# A minibinder against a bacterial NAD-dependent epimerase-dehydratase

Our starting design was an 88-residue minibinder that laid one helix and one strand against its target, a bacterial NAD-dependent epimerase-dehydratase protein. Every structure and outcome here was computed from modelled interfaces, and none was measured.

The target: MRDAGVSRYLVVGGAGSLEVAPGENLIDQPDFPEAYKAEAGAGGVFLDYLRAINDLDWTFLSPSAVFEPGERTGRFRLGRDALISSETGSRISFEDFAIAFVDELEQPAHRRQRFTVGY

The starting binder: QRPFVVRPLSGLEKDEEKRQAIQNIFSILAEGESPDAPKVSRFLVRNKESGAWYLIAVPGDDVDLPEVIREALGEDDDEFEIVRIKLQ

Co-folded model of the target and the binder:
Amino acid sequence: MRDAGVSRYLVVGGAGSLEVAPGENLIDQPDFPEAYKAEAGAGGVFLDYLRAINDLDWTFLSPSAVFEPGERTGRFRLGRDALISSETGSRISFEDFAIAFVDELEQPAHRRQRFTVGY
Amino acid sequence: QRPFVVRPLSGLEKDEEKRQAIQNIFSILAEGESPDAPKVSRFLVRNKESGAWYLIAVPGDDVDLPEVIREALGEDDDEFEIVRIKLQ
């Protein structure tokens, strides 16, 4: 199918493929909940697929480990492939995630890349 | 194909425009969390002349996007930037 006019592909991704240390992904940690592994694994496979193709202007935005409704603060950090953490853990609200998503929509900075957002 | 939902994200250039776009993205995230929900393809479409963003949601996985845009927004000389949203 030819998608005439589709210029960009933005993915609300998962956090499982983020690195907690060089070469070590969040999904592979001993305490990663078993109930989430299938979905998180599929997200990682999709990211691998996106990285291998050349004909799509994709962007994959991963949340932090805890991703839930919360407060809209407008204050957060951006990263690439490493999980963002602080002393209070790895978190981002739906509201602040949406700000990062709209920022990327309006001013692309991560073409054909995964990036992440967290406190 | 079943009827689709079109919602303007913004007609304003200020903080209100950005706030509305953020609210619409949050609604997409909230709707995508139900395992029993019908499958819906979601797109953000920008009219390049006006700068206006629209959310288009269409039931199904196999969407004829040019036809949907023509039906929802009219067929005219306007050019559109089309962004597909995928929830993973």
């Amino acid at each position: 199918m030819r998608d005439a006019g589709v210029s960009r592909y933005l993915v609300v991704g998962g956090a499982g493929s983020l690195e907690v240390a060089p070469g070590e992904n969040l999904i592979d940690q001993p305490d990663f909940p078993e109930a989430y592994k299938a979905e998180a694994g599929a997200g990682g496979v999709f990211l691998d697929y996106l990285r291998a193709i050349n004909d799509l202007d994709w962007t994959f935005l991963s949340p932090s480990a805890v991703f839930e409704p919360g407060e809209r603060t407008g204050r957060f950090r951006l990263g690439r492939d490493a999980l963002i953490s602080s002393e209070t853990g790895s978190r981002i609200s739906f509201e602040d995630f949406a700000i990062a998503f709209v920022d990327e929509l309006e001013q692309p900075a991560h073409r054909r890349q995964r990036f992440t957002v967290g406190y | 194909q079943r009827p689709f939902v079109v919602r303007p994200l913004s007609g304003l250039e200020k903080d209100e425009e950005k706030r509305q776009a953020i609210q619409n993205i949050f609604s997409i995230l909230a709707e995508g969390e139900s395992p029993d929900a019908p499958k819906v393809s979601r797109f953000l479409v920008r009219n390049k002349e006006s700068g206006a963003w629209y959310l288009i949601a269409v039931p199904g996985d196999d969407v004829d996007l040019p036809e949907v845009i023509r039906e929802a927004l009219g067929e005219d000389d306007d050019e559109f930037e089309i962004v597909r949203i995928k929830l993973q």

The binder's strand 3, from Ile82 to Gln88, paired with the target's Ser7 to Val12 through backbone hydrogen bonds. Its helix 1 set Ala21, Ile22, Ile25, Phe26 and Leu29 against a largely hydrophobic target helix, from Phe94 to Val102, while binder Lys18 formed a salt bridge with target Asp103. The binder's Leu44 and Trp53 rested on target Leu105.

Each trial changed the best design so far, which I'll call the baseline.

## Helix 1 and its surroundings

In trial 1, the I22L/W53F variant showed reduced predicted binding. Binder Ile22 had lain against target Ala98, Ile99 and Val102, and binder Trp53 against target Leu105, but the variant could not be placed reliably. Both replacements were hydrophobic, so shape or size may have mattered, though I can't say at which position.

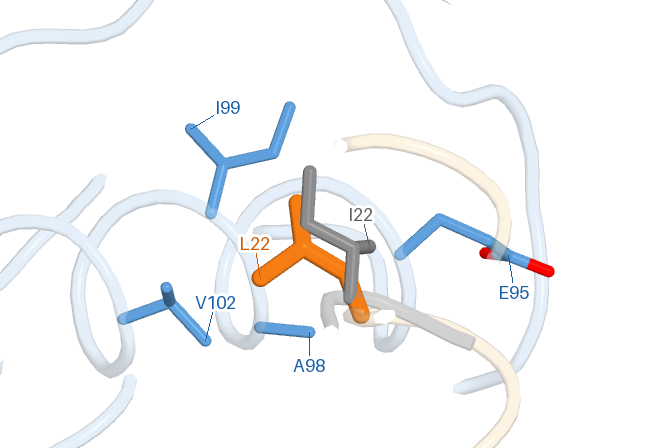
I22L near target Glu95, Ala98, Ile99 and Val102, with the old side chain gray, the new one orange and the target's residues blue. These views use one predicted model apiece and draw its polar contacts as dashes; only those that persist from model to model count as bonds in the text.

In trial 2, K18M/E49K/W53Q/V68P appeared to compromise modelled binding. Again the binder's position was uncertain. The changes removed the charge facing target Asp103 and the ring on target Leu105. Binder Glu49 and Val68 had made no consistent contact, although a proline could have disturbed helix 2.

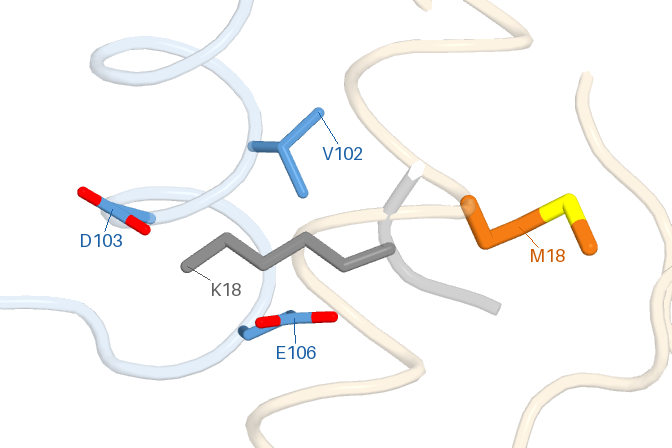
K18M near target Val102, Asp103 and Glu106, with the variant laid onto the earlier design's pose.

Against the same baseline, A21T/I22R/L65V/E81A lowered predicted affinity in trial 3. No dependable pose emerged. Binder Ala21 and Ile22 had both touched target Val102, and polar replacements plausibly suited that greasy patch less well. The binder's Leu65 and Glu81 had only grazed the target.

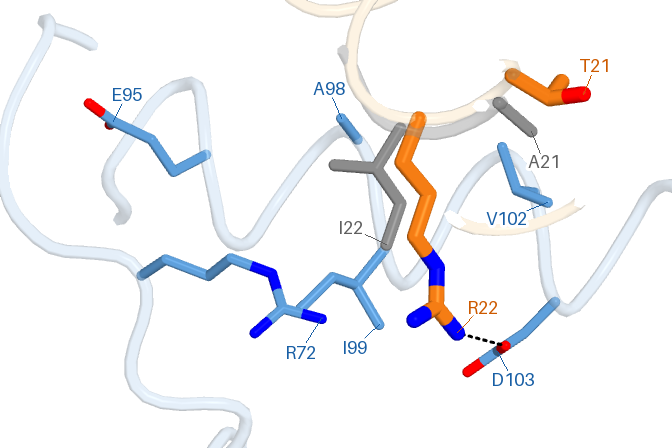
I22R and A21T near target Arg72, Glu95, Ala98, Ile99, Val102 and Asp103.

Incorporating K14L/E81D in trial 4 was predicted to reduce affinity. Binder Lys14 had no steady partner, and Glu81 only brushed the target's Ser7 and Arg8, yet the variant could not be positioned with confidence. The contacts don't explain this one.

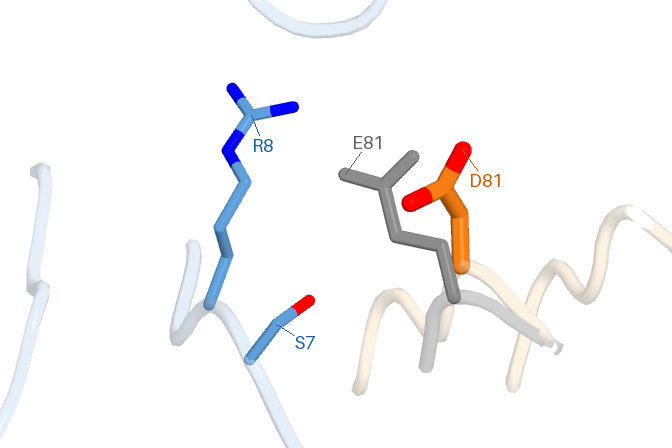
E81D beside target Ser7 and Arg8, with the variant laid onto the earlier design's pose.

## Along the paired strand

In trial 5, the K18R/F26R/V83T/K86V variant showed improved predicted binding. Binder Arg18 gave up the lysine's packing on target Val102 but bridged to both Asp103 and Glu106. Binder Arg26 still lay against target Phe94 and Glu95, and added a salt bridge to the latter. Arginine can do both jobs, since it carries its charge on a long stem.

On the strand, binder Val86 kept the backbone bonds and the contacts with target Tyr9 and Val11, and also reached Phe46. Binder Thr83 kept target Arg8 but let go of Leu10 and Leu105, while binder Phe43 gained target Val6. The new salt bridges and the hydrophobic residue at 86 may both have helped. All four changes entered the baseline.

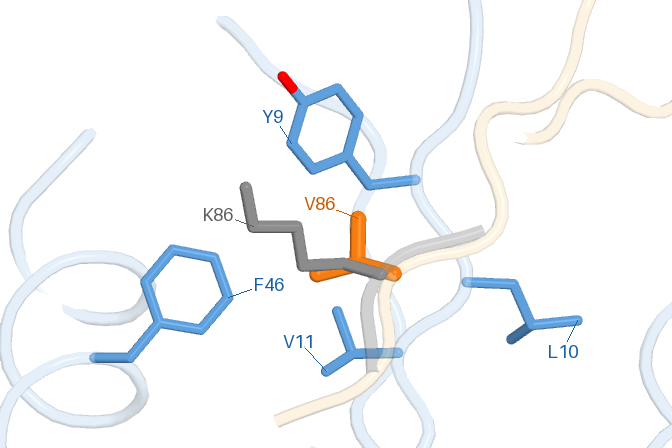
K86V among target Tyr9, Leu10, Val11 and Phe46.

In trial 6, E33G/T83L appeared to weaken computed binding. Binder Leu83 added target Leu10 and Leu105 to the threonine's contact with Arg8, but binder Gly33 lost the glutamate's contact with target Phe94. That loss, or glycine's tendency to loosen a helix, may have outweighed the extra packing.

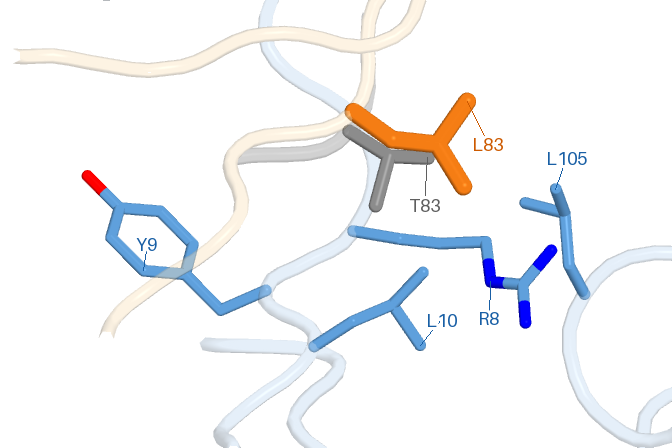
T83L near target Arg8, Tyr9, Leu10 and Leu105.

Relative to the baseline, I82L/Q88Y lowered predicted affinity in trial 7. Binder Leu82 preserved the backbone bonds and the contact with target Val6. Binder Tyr88 stayed on target Phe46 but traded Val11 for Ala42 and Gly43. Perhaps that was a poor trade, though the two changes can't be separated.

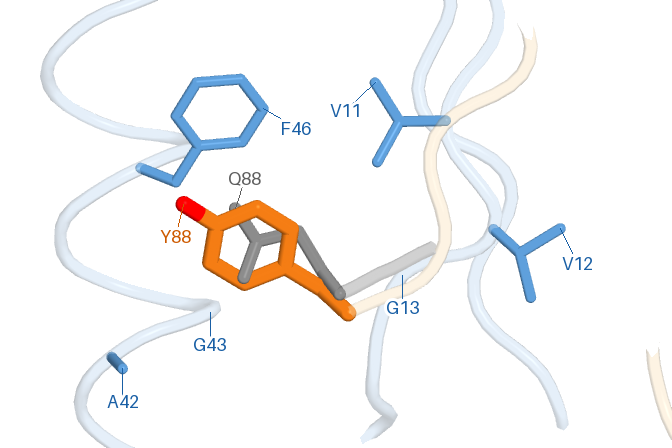
Q88Y near target Val11, Val12, Gly13, Ala42, Gly43 and Phe46.

Incorporating R19D/T83Q/R84M/Q88W in trial 8 was expected to reduce affinity. There were new contacts: binder Asp19 bridged to target Arg72, and binder Gln83 hydrogen-bonded to target Arg8. But binder Met84 lost the arginine's salt bridge to target Asp3, and binder Trp88, like the tyrosine before it, left target Val11 and reached Ala42 and Gly43. Those losses may have counted for more.

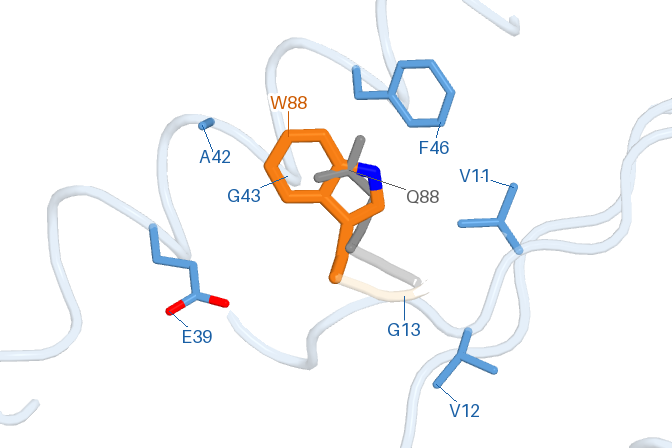
Q88W near target Val11, Gly13, Glu39, Ala42, Gly43 and Phe46.

## The target helix and the neighbouring sheet

In trial 9, the R18M/A21L/R26F/E33D variant showed sharply reduced predicted binding. Binder Met18 and Phe26 offered hydrophobic packing but no salt bridges to target Asp103, Glu106 or Glu95. Binder Leu21 stayed on target Val102, while binder Asp33 lost target Phe94, and the binder's Ile22 and Leu29 shed some packing too. I'd infer that the arginines had helped seat the helix.

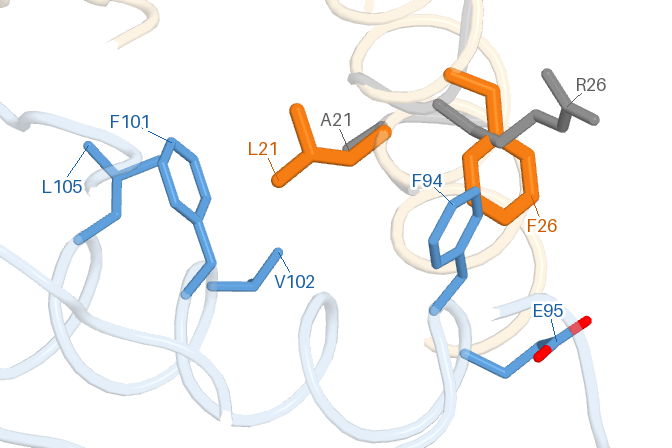
R26F and A21L near target Phe94, Glu95, Phe101, Val102 and Leu105, with the old binder laid onto the new pose.

In trial 10, R26D/L29F/A30F/I82T appeared to compromise modelled binding. Binder Asp26 left target Phe94 and Glu95 for a salt bridge with Arg72. Both new phenylalanines widened their contacts, yet the binder's Ala21 and Glu33 lost theirs, and Thr82 exchanged packing on target Val6 for extra hydrogen bonds. The bulky rings may have shifted the helix.

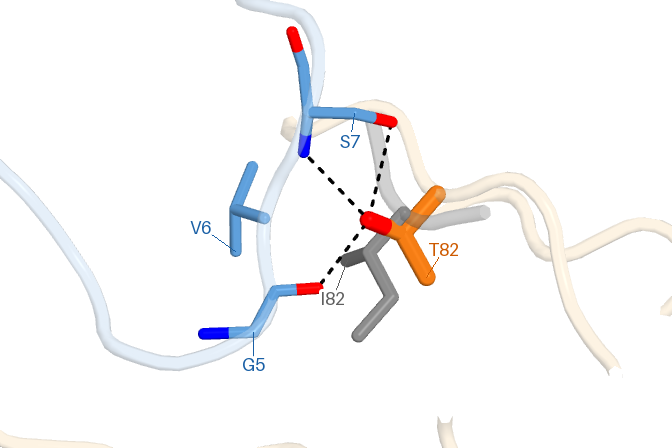
I82T beside target Gly5, Val6 and Ser7.

Compared with the baseline, T83D/R84I greatly lowered predicted affinity in trial 11. Binder Asp83 touched target Leu105 instead of Arg8. Binder Ile84 kept target Tyr9 but lost the Asp3 salt bridge and the backbone bonds to Arg8 and Leu10. Even the unchanged binder Ile82 lost its bond to target Arg8. The strands had partly unzipped, which probably explains the size of the drop.

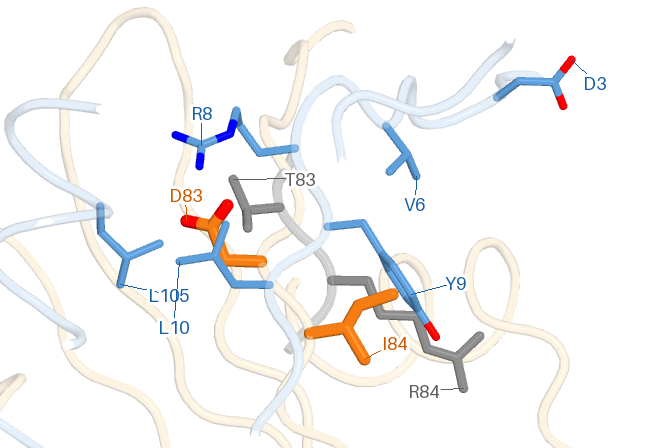
R84I and T83D near target Asp3, Val6, Arg8, Tyr9, Leu10 and Leu105.

Incorporating R18E/R26L/F43L/E81R in trial 12 was predicted to reduce affinity. Binder Glu18 put a negative charge beside the target's Asp103 and Glu106, likely turning attraction into repulsion. Binder Leu26 still packed against the target helix but could not bridge to its Glu95. Binder Leu43 lost target Val6, and binder position 81 stayed marginal.

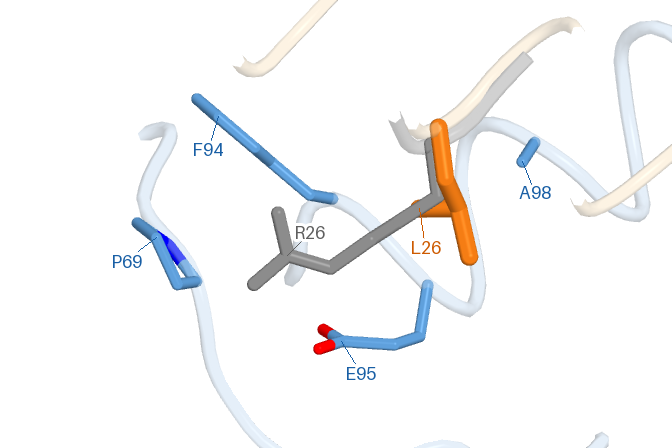
R26L near target Pro69, Phe94, Glu95 and Ala98.

In trial 13, the I25F/I85Y variant showed weaker predicted binding. Both rings kept the old contacts and found more, binder Phe25 with target Val12 and Phe97, and binder Tyr85 with target Leu10. Elsewhere, the binder's Ala30 and Thr83 gained contacts while its Ala21, Glu33 and Phe43 lost theirs. Added bulk in the centre may have upset the fit at the edges.

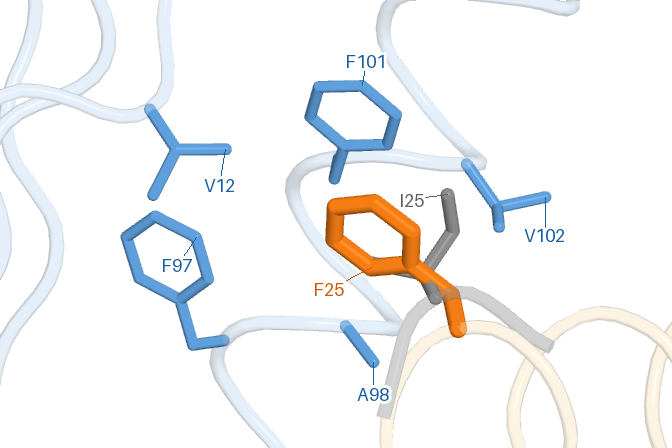
I25F among target Val12, Phe97, Ala98, Phe101 and Val102.

## Packing across both sides of the interface

In trial 14, F43E/L44V appeared to be neutral in the predictions. Binder Glu43 lost target Val6, while binder Val44 still reached target Leu105. New contacts from the binder's Trp53 and Thr83 may have compensated, or the lost one may have mattered little. The baseline stood.

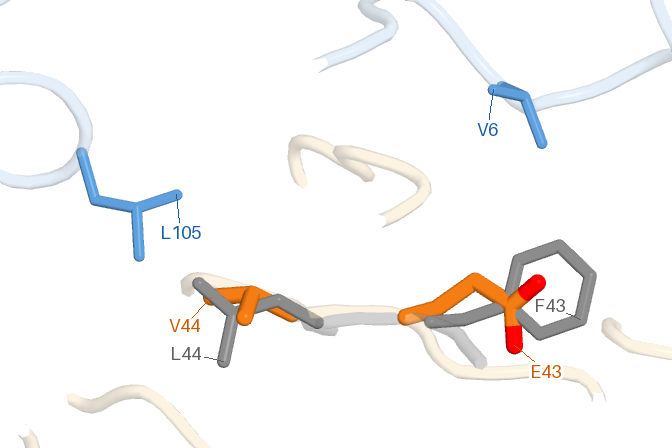
L44V and F43E near target Val6 and Leu105.

Against that baseline, A30V/V86M raised predicted affinity in trial 15. Binder Ala30 had scarcely reached target Phe94, and valine now packed against it. Binder Met86 kept the same backbone bonds and the same target partners, Tyr9, Val11 and Phe46. A modest increase in hydrophobic size may have filled either site better. Both changes were carried forward.

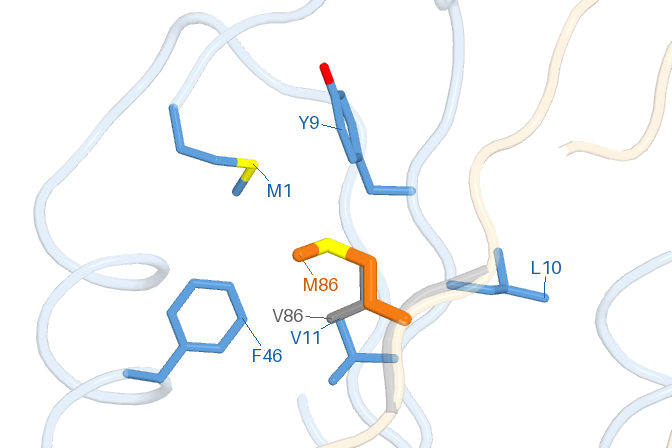
V86M near target Met1, Tyr9, Leu10, Val11 and Phe46.

Incorporating I22T/F43Y/I82W/L87E in trial 16 was predicted to reduce affinity severely. Binder Trp82 still touched target Gly5 and Val6 but lost its backbone bonds, and binder Arg84 lost its salt bridge. Binder Glu87 only skimmed target Val12, where leucine had packed. Binder Thr22 kept its hydrophobic neighbours, and binder Tyr43 left target Val6. As in trial 11, damaged strand pairing was a likely contributor.

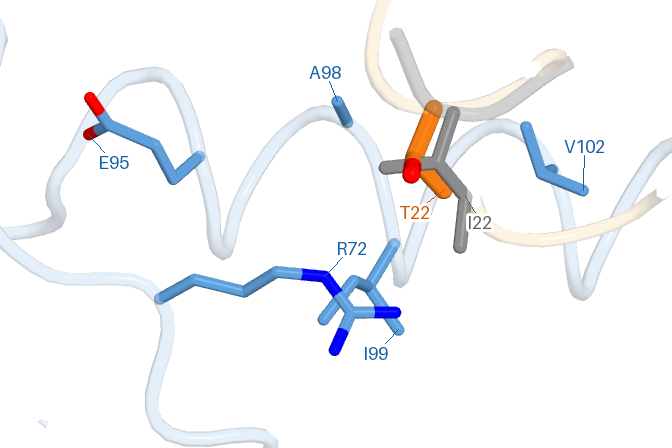
I22T near target Arg72, Glu95, Ala98, Ile99 and Val102.

In trial 17, the A21L/L65I variant showed improved predicted binding and became the baseline. Binder Leu21 lay on target Val102 as alanine had, presumably covering more of it, while binder Ile65 remained peripheral. The binder's Trp53 and Thr83 gained target Leu105, and binder Pro66 gained target Ala4, suggesting a subtle resettling. Notice that A21L had also been part of trial 9, so a losing combination need not condemn each member.

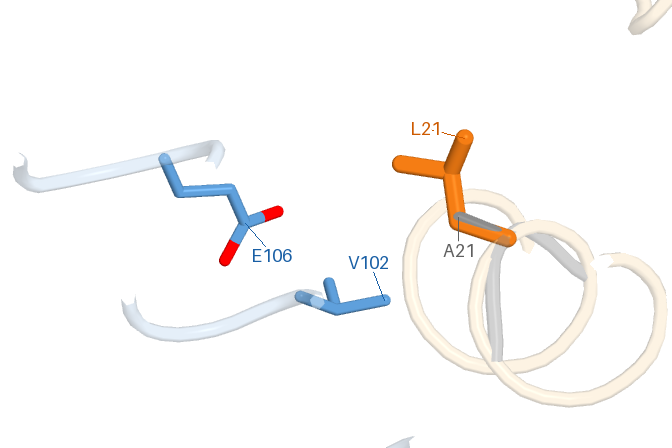
A21L beside target Val102 and Glu106.

In trial 18, P3R/E33D appeared to leave computed binding about the same, and was not kept. Binder position 3 had no steady contact either way. Binder Asp33 retained the glutamate's contact with target Phe94, so the shorter acid seemed adequate in this setting.

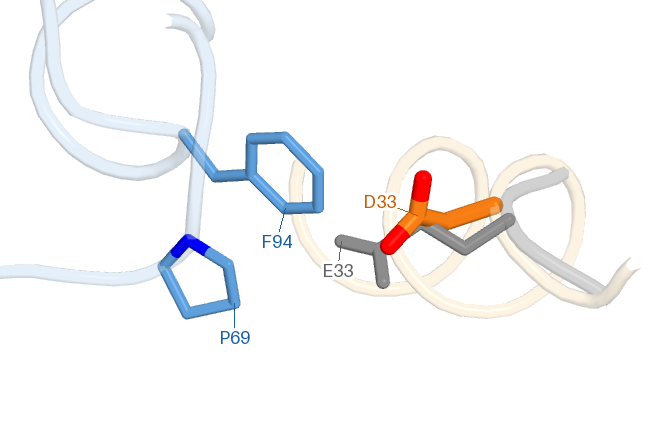
E33D near target Pro69 and Phe94.

In trial 19, I82V/I85T kept predicted affinity near the baseline, which stayed in place. Binder Val82 lost target Gly5 but held Val6 and the backbone bonds. Binder Thr85 still met target Phe101, though binder Thr83 lost target Leu10. Smaller beta-branched residues favor strands, which may be why these were tolerated.

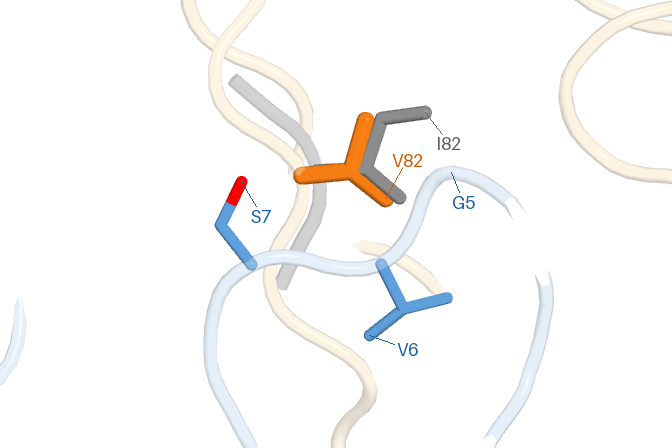
I82V beside target Gly5, Val6 and Ser7.

## The whole interface

The best design came from trial 17. It carried K18R/A21L/F26R/A30V/L65I/V83T/K86M and ranked far above the start, with a confidently predicted interface.

Its sequence: QRPFVVRPLSGLEKDEERRQLIQNIRSILVEGESPDAPKVSRFLVRNKESGAWYLIAVPGDDVDIPEVIREALGEDDDEFEITRIMLQ

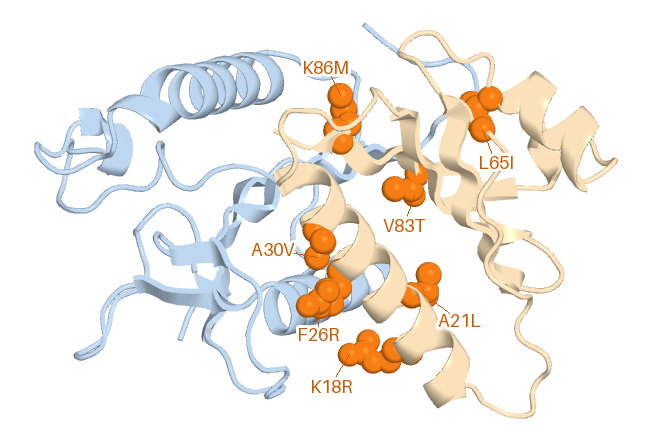
The whole final complex, with the target pale blue, the binder pale orange and side chains that differ from the start as orange spheres.

So what did this target want? The predictions favored a binder strand paired with target Ser7 to Val12 through the backbones of binder positions 82, 84, 86 and 88. Along it, they favored isoleucine or valine at 82, arginine at 84 facing target Asp3, and a hydrophobic residue such as methionine at 86 against target Tyr9, Val11 and Phe46. The best design also retained Leu87 on target Val12 and Gln88 on target Val11.

On the binder's helix, they favored medium aliphatic side chains at 21, 22, 25, 29 and 30, covering the target's face from Phe94 to Val102. Arginines at binder positions 18 and 26 met the target's acidic rim of Asp103, Glu106 and Glu95.

They disfavored variants that broke the strand pairing, removed those arginines, put polar residues at binder positions 22 or 87, or placed large rings at 25, 29, 30, 82, 85 or 88. Since changes always came in groups, each preference is an inference. Extra contacts alone were a poor guide, and the predictions favored designs that kept the pairing and the charge matching intact while adding hydrophobic bulk in small steps.